# Reading a nanobody interface with a Vibrio SnoaL-like domain protein

Target, the SnoaL-like domain protein: MDNQTIALNALQVLLTNPEFDVAEIEQYFAPSYRQTVNGLELGYDEFVAHVAKLKEDTKNRRVAILACAAEGEHVFTHHQVSADKADGDSVKFEILAHFTLFEGKIVRCQELTRMIQGQAQDEDLGSRH

Starting nanobody: EVQLVESGGGLVQPGRSLTLSCAASGFTDSTDVMGWYRQAPGKQRELVAAILSSSTYYADSVKGRFTISRDNAKNSIYLQMNSLRPEDTALYYCARFELGLLALMVDVWGQGTQVTVSS

A model of the two together, with the target as the first chain:
Amino acid sequence: MDNQTIALNALQVLLTNPEFDVAEIEQYFAPSYRQTVNGLELGYDEFVAHVAKLKEDTKNRRVAILACAAEGEHVFTHHQVSADKADGDSVKFEILAHFTLFEGKIVRCQELTRMIQGQAQDEDLGSRH
Amino acid sequence: EVQLVESGGGLVQPGRSLTLSCAASGFTDSTDVMGWYRQAPGKQRELVAAILSSSTYYADSVKGRFTISRDNAKNSIYLQMNSLRPEDTALYYCARFELGLLALMVDVWGQGTQVTVSS
Repeated sequence: MDNQTIALNALQVLLTNPEFDVAEIEQYFAPSYRQTVNGLELGYDEFVAHVAKLKEDTKNRRVAILACAAEGEHVFTHHQVSADKADGDSVKFEILAHFTLFEGKIVRCQELTRMIQGQAQDEDLGSRH
Repeated sequence: EVQLVESGGGLVQPGRSLTLSCAASGFTDSTDVMGWYRQAPGKQRELVAAILSSSTYYADSVKGRFTISRDNAKNSIYLQMNSLRPEDTALYYCARFELGLLALMVDVWGQGTQVTVSS
């Protein structure tokens, strides 16, 4: 399985499986994993905790891959994520992500994200940049 | 429910310093991301600084001048603002972020504290 397929499968599985299952994270991500989201860095345990919280707080998560490219151990995605929050509002994010893999597992992801569709009553564009 | 209460705003001269405080009440998650936004008159609200554990983010306009810190025992974050400039004049909001998978969402806002930098 090539690096591009591994990264895309990881996104699809982690985001769309309704159940939190740490075994899915262990299948795709190395224990040394580090992630940067808009300049904030988190390690493996923090990432696992945030995936659990995401699955608890949202449902009907969907991923749309707009573009993807791979070079060696690097995979770059332009994708969107949509979800329904527990309070009934829908959200949508646009993401540019850079995955680095080693021996078939993801060891790093650096990403820039922004909300492009927020809460129904929220017209505040500040959270969108 | 979680509430965020800011304090420490005021009127200061350029080049001076202020420290903003934000106290969180209610239930908090040990993995919460906290931060500061600001909104100047006629402009969009912008992220100024954020903190997760010891990892920090700063907007380019404030790097080297502002420092965010967290005191978990007091459920509080702080923004030390040094070398203040007139363009730092804004309403400053404390915020809690929910880290949706690979995304930042503000789920709790404070009411804001005014910082005015003028001669």

The target site combines hydrophobic side chains, including L15, V37, L40, L54 and F93, with polar ones such as E46, H50, K53 and D57. Both chains are numbered sequentially, without an antibody numbering scheme. All structures and outcomes here are a model's predictions, plausible but untested by experiment.

Each candidate mutates the parent sequence, meaning the best nanobody so far.

## 1. L52S/L104M

What follows from serine in CDR2 and methionine in CDR3?

Result: Predicted binding is improved, and both mutations are kept. Position 52 trades contact with target L42 for a hydrogen bond to the target's E41 backbone. M104 retains target V37 but loses N38. Either mutation could be responsible.

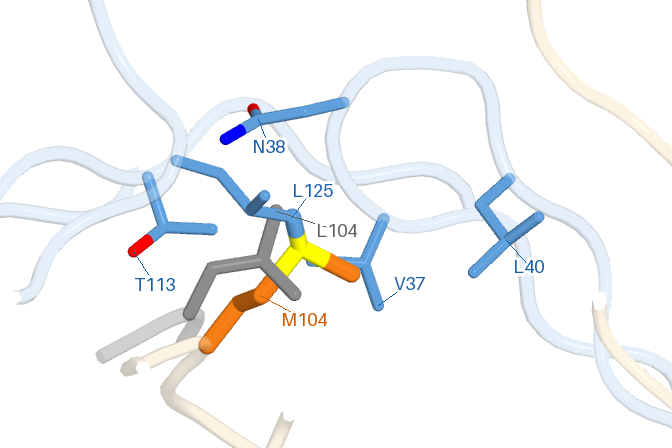
L104M near target V37 and N38, with the old side chain gray, the new one orange and target residues blue. These views use one predicted model apiece and draw its polar contacts as dashes; only those that persist from model to model count as bonds in the text.

## 2. M105L

Does leucine behave differently from methionine at this CDR3 position?

Result: Predicted binding is unchanged, so the parent sequence stays. Both side chains rest against target F93, suggesting that either can supply this hydrophobic contact.

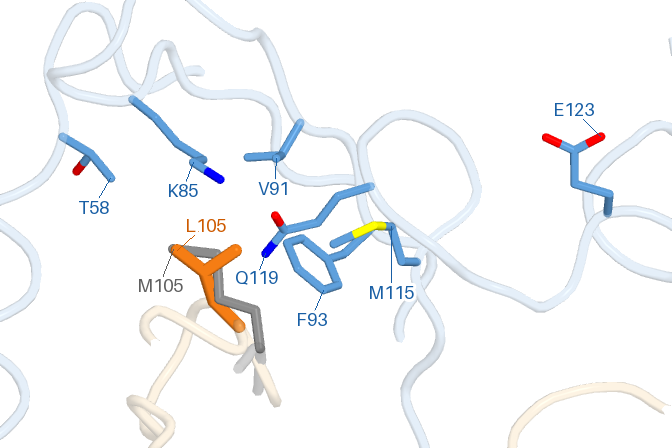
M105L beside target V91, F93 and M115.

## 3. F97I

What happens when an aromatic ring in CDR3 becomes a branched chain?

Result: Predicted affinity rises, and I97 is carried forward. Both residues only graze target H50, so their contacts do not explain the gain.

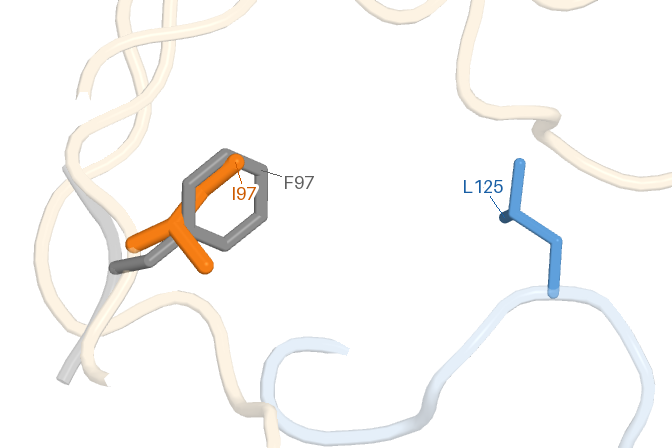
F97I with target L125.

## 4. E98K/M104L

How does a CDR3 charge reversal fare alongside a return to L104?

Result: The calculation disfavors the pair. K98 replaces a like-charge approach to target D57 with a salt bridge, while L104 keeps target V37 but loses N38. The attractive charge pairing is not enough to carry this combination.

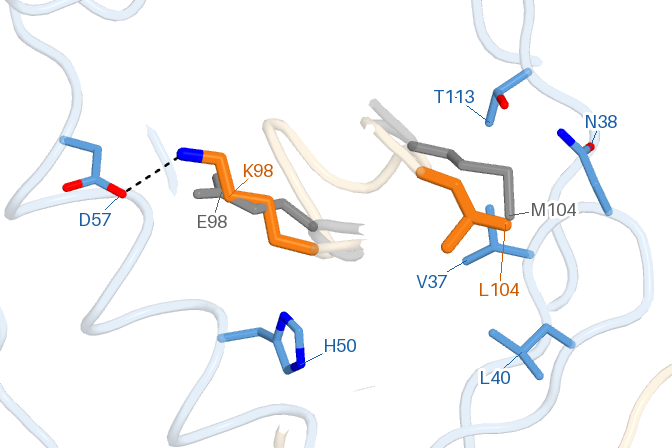
E98K/M104L with target V37, N38 and D57.

## 5. G100R/L102G

What if CDR3 gains one side chain and loses another?

Result: Predicted affinity falls. Position 100 exchanges its backbone hydrogen bond to target Q35 for a salt bridge with target D57. G102 gives up leucine's contacts with target L15 and L54, and the nanobody shifts. Lost hydrophobic burial or altered loop shape may contribute.

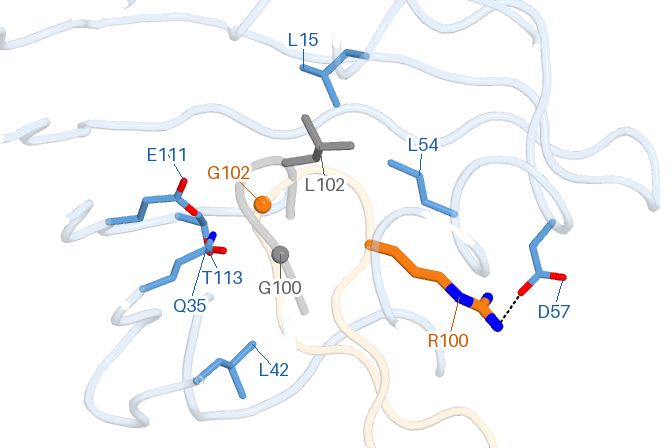
G100R/L102G among target L15, Q35, L54 and D57.

## 6. D29S/S53R

What comes of removing a CDR1 charge and adding one to CDR2?

Result: Predicted binding is reduced. Position 29 loses its faint contact with target K53. R53 keeps the backbone hydrogen bond to target E46, but packing replaces serine's side-chain bond. Binder T31 also loses its hold on target E46, A49 and H50, a possible cost.

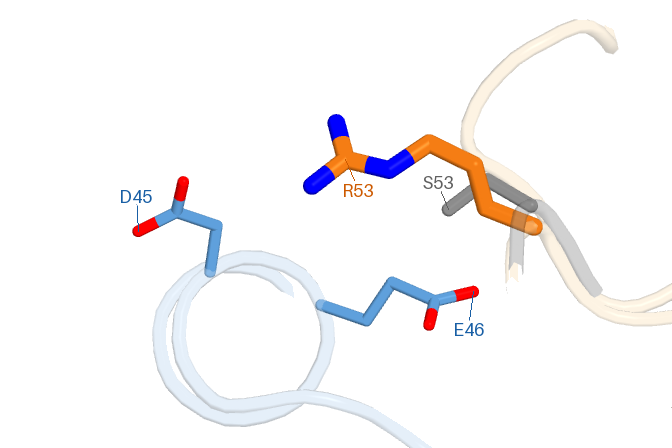
S53R beside target D45 and E46.

## 7. S53R/A103G

How does the same arginine fare with glycine in CDR3?

Result: Predicted affinity is higher, and both mutations join the parent sequence. R53 again lies against target E46 with its backbone bond intact. G103 only brushes target F93, where alanine made firmer contact. Glycine might let the loop settle, but neither mutation is tested alone.

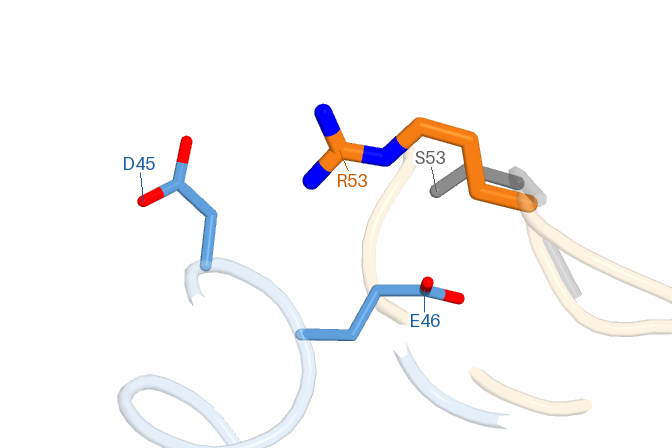
S53R with target D45 and E46.

## 8. S54W/L99H

What do new rings in CDR2 and CDR3 bring?

Result: Predicted affinity falls sharply. W54 spreads over target R34, E41, L42 and G43, losing serine's bond to the G43 backbone. H99 puts a polar ring among target V37, L40 and L42, and binder positions 99 and 31 both lose backbone bonds to target H50. These changes may outweigh new salt bridges from binder R53.

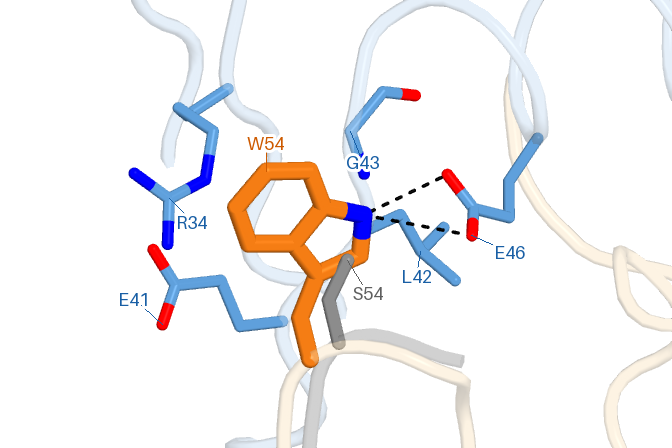
S54W near target R34, E41, L42 and G43.

## 9. S55R/L102I

What is the effect of another CDR2 arginine and a leucine isomer in CDR3?

Result: This candidate is disfavored by the calculation. R55 swaps a hydrogen bond to the target's E41 backbone for a salt bridge with that residue, but approaches positively charged target R34. I102 keeps leucine's partners, which hints at position 55 without isolating it.

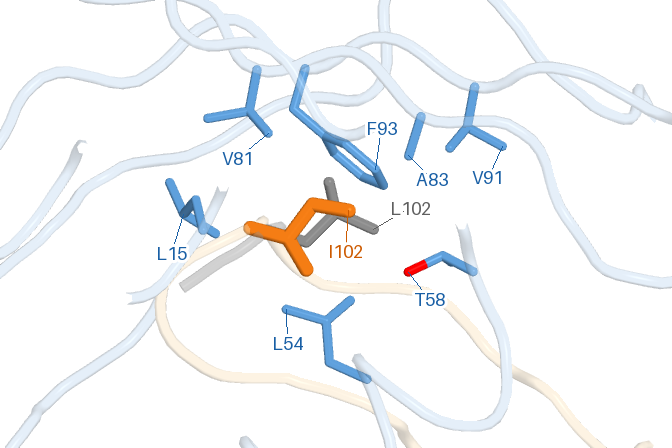
L102I among target L54, V81 and F93.

## 10. T31V/I97R

What if CDR1 loses a hydroxyl and CDR3 gains a charge?

Result: Predicted binding is greatly reduced. V31 keeps target A49 and H50 but loses E46. R97 scarcely reaches the target, so its charge may lack a partner. Binder G100 also loses its backbone bond to target Q35.

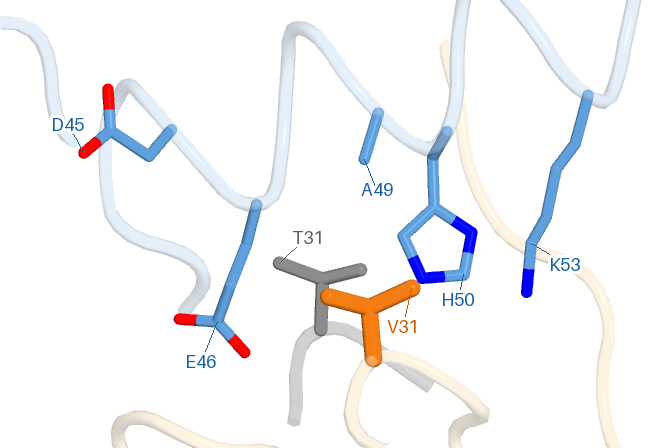
T31V beside target E46, A49 and H50.

## 11. L99Q/M104A

How does CDR3 respond to an amide and a shorter side chain?

Result: Predicted affinity is much lower. Q99 adds a hydrogen bond to the target's L40 backbone but sits in hydrophobic surroundings. A104 largely withdraws from target V37, and binder G100 loses its bond to target Q35. Poorer nonpolar coverage is a plausible cause.

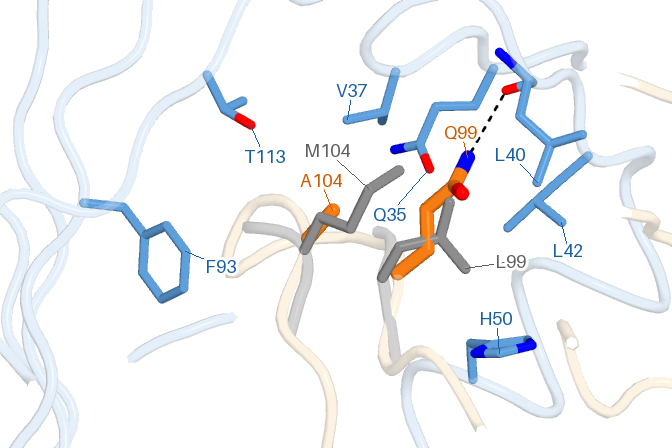
L99Q/M104A with target Q35, V37, L40 and L42.

## 12. I97L/M105L

What do two leucines in CDR3 do?

Result: Predicted affinity holds about level, and neither mutation is kept. Position 97 stays at the fringe of target H50. L105 retains target F93 and loses M115, apparently at little cost.

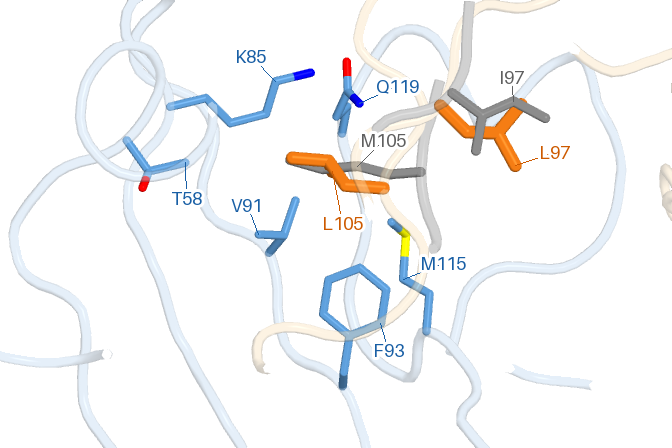
I97L/M105L with target V91, F93 and M115.

## 13. D29S

What does this CDR1 mutation do alone?

Result: Predicted binding is reduced. Neither side chain has a stable target contact here, yet binder T31 loses target A49 and H50, and binder D32 loses its salt bridge to target K53. Aspartate may help position the loop, which would also fit candidate 6.

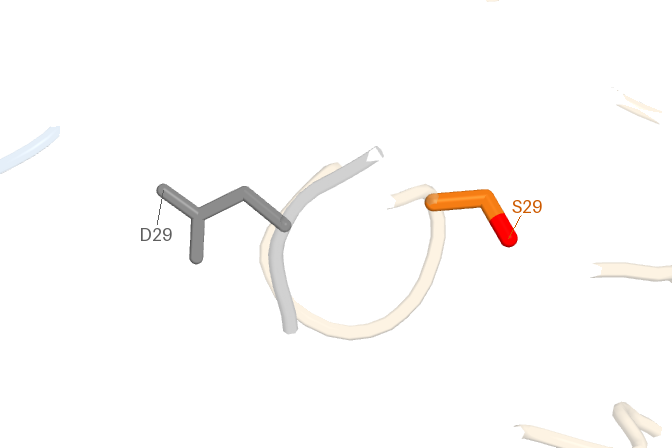
D29S, with the old binder overlaid on the new pose and no target residue near enough to draw.

## 14. V33L/G103N

How do larger residues fare at these CDR1 and CDR3 positions?

Result: The calculation strongly disfavors them. L33 keeps target L40 but loses H50, while N103 makes firmer contact with target F93. Crowding or lost glycine flexibility could be involved, though the contacts do not settle this.

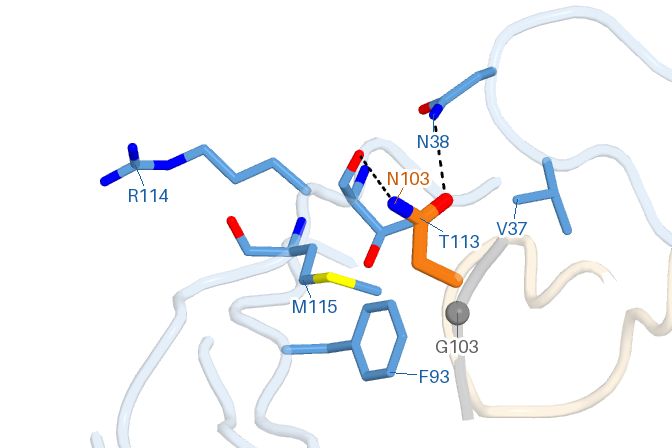
G103N near target F93, T113 and M115.

## 15. E98L/M105Y

What happens when CDR3 sheds an acid and acquires a tyrosine?

Result: Predicted affinity rises, and both mutations are adopted. L98 removes a negative charge near target D57 and meets target K53 and L54. Y105 loses target M115 but keeps F93, reaches L54, T58, K85 and V91, and hydrogen-bonds to D57. Reduced repulsion and broader packing may both help.

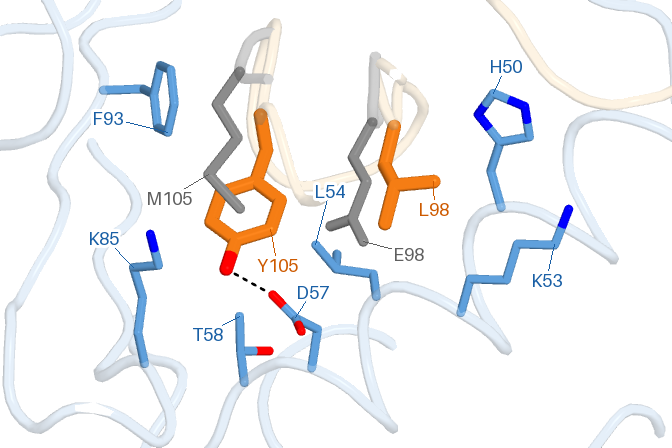
E98L/M105Y among target K53, L54, D57 and F93.

## 16. T56N/L102V

What follows from asparagine in CDR2 and valine in CDR3?

Result: Predicted binding is essentially unchanged, and the parent sequence stands. Position 56 remains peripheral. V102 keeps target L54 and F93 but loses V81 and A83, suggesting some tolerance for a smaller aliphatic residue.

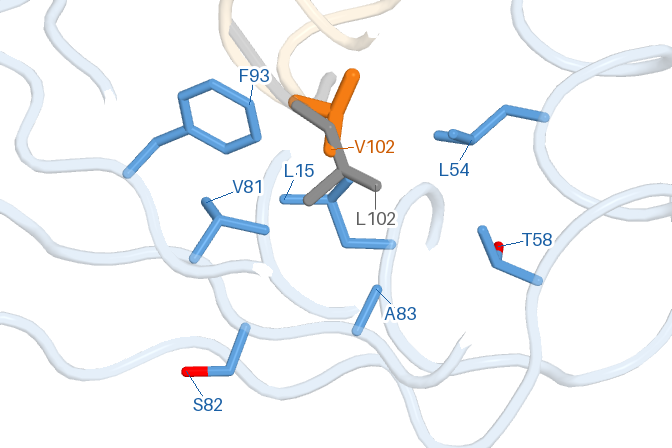
L102V among target L54, V81, A83 and F93.

## 17. L102Y/V106F

How do two more aromatic residues in CDR3 fare?

Result: Predicted affinity falls steeply. Y102 keeps target L54 but leaves V81, A83 and F93 for L15 and R61. F106 loses valine's backbone hydrogen bond to target Q119. Either ring may be too bulky for its position.

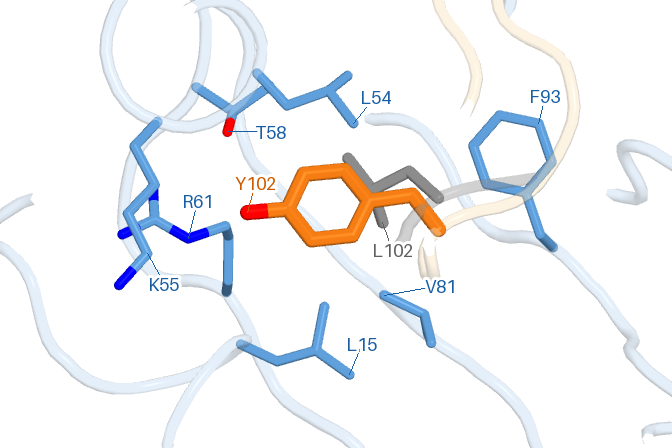
L102Y near target L15, L54 and R61.

## What this target wants from a binder

The best design is candidate 15, carrying L52S/S53R/F97I/E98L/A103G/L104M/M105Y. Its predicted binding is greatly improved over the start, and its interface is modelled with confidence.

Final nanobody: EVQLVESGGGLVQPGRSLTLSCAASGFTDSTDVMGWYRQAPGKQRELVAAISRSSTYYADSVKGRFTISRDNAKNSIYLQMNSLRPEDTALYYCARILLGLLGMYVDVWGQGTQVTVSS

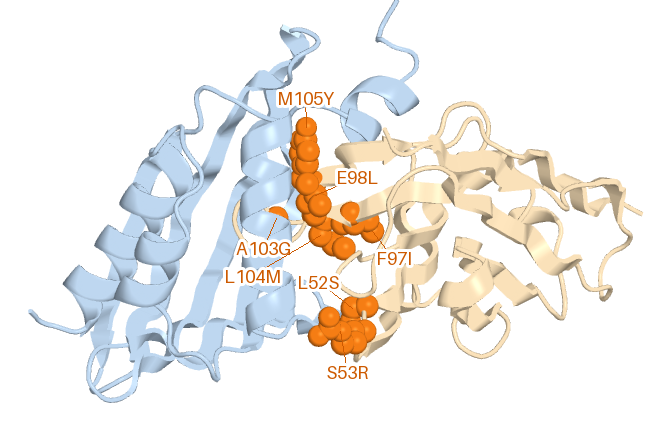
The final complex, with the target pale blue, the binder pale orange and side chains that differ from the start as orange spheres.

The predictions favor a largely hydrophobic CDR3. Binder L99 covers target V37, L40 and L42; binder L101 meets target L14, L15, F47, V51 and L54; and an aliphatic residue at 102 contacts target L54 and F93. Near target D57, the uncharged binder pair L98 and Y105 is favored. Glycines at 100 and 103 and methionine at 104 accompany these contacts, although their individual contributions are unresolved. At 97, isoleucine is preferred to phenylalanine.

Around this core, the predictions favor polar contacts. In CDR1, D29 and D32 pair with target K53, while T31 bonds to target H50 and K53. In CDR2, serines 52 and 55 bond to the target's E41 backbone, and R53 pairs with target D45.

The calculations argue against replacing binder D29 with serine and, on evidence from paired mutations only, against polar residues at 99, charge at 97, and glycine or tyrosine at 102. An extra salt bridge does not ensure higher predicted affinity, particularly when existing packing or backbone hydrogen bonds are lost.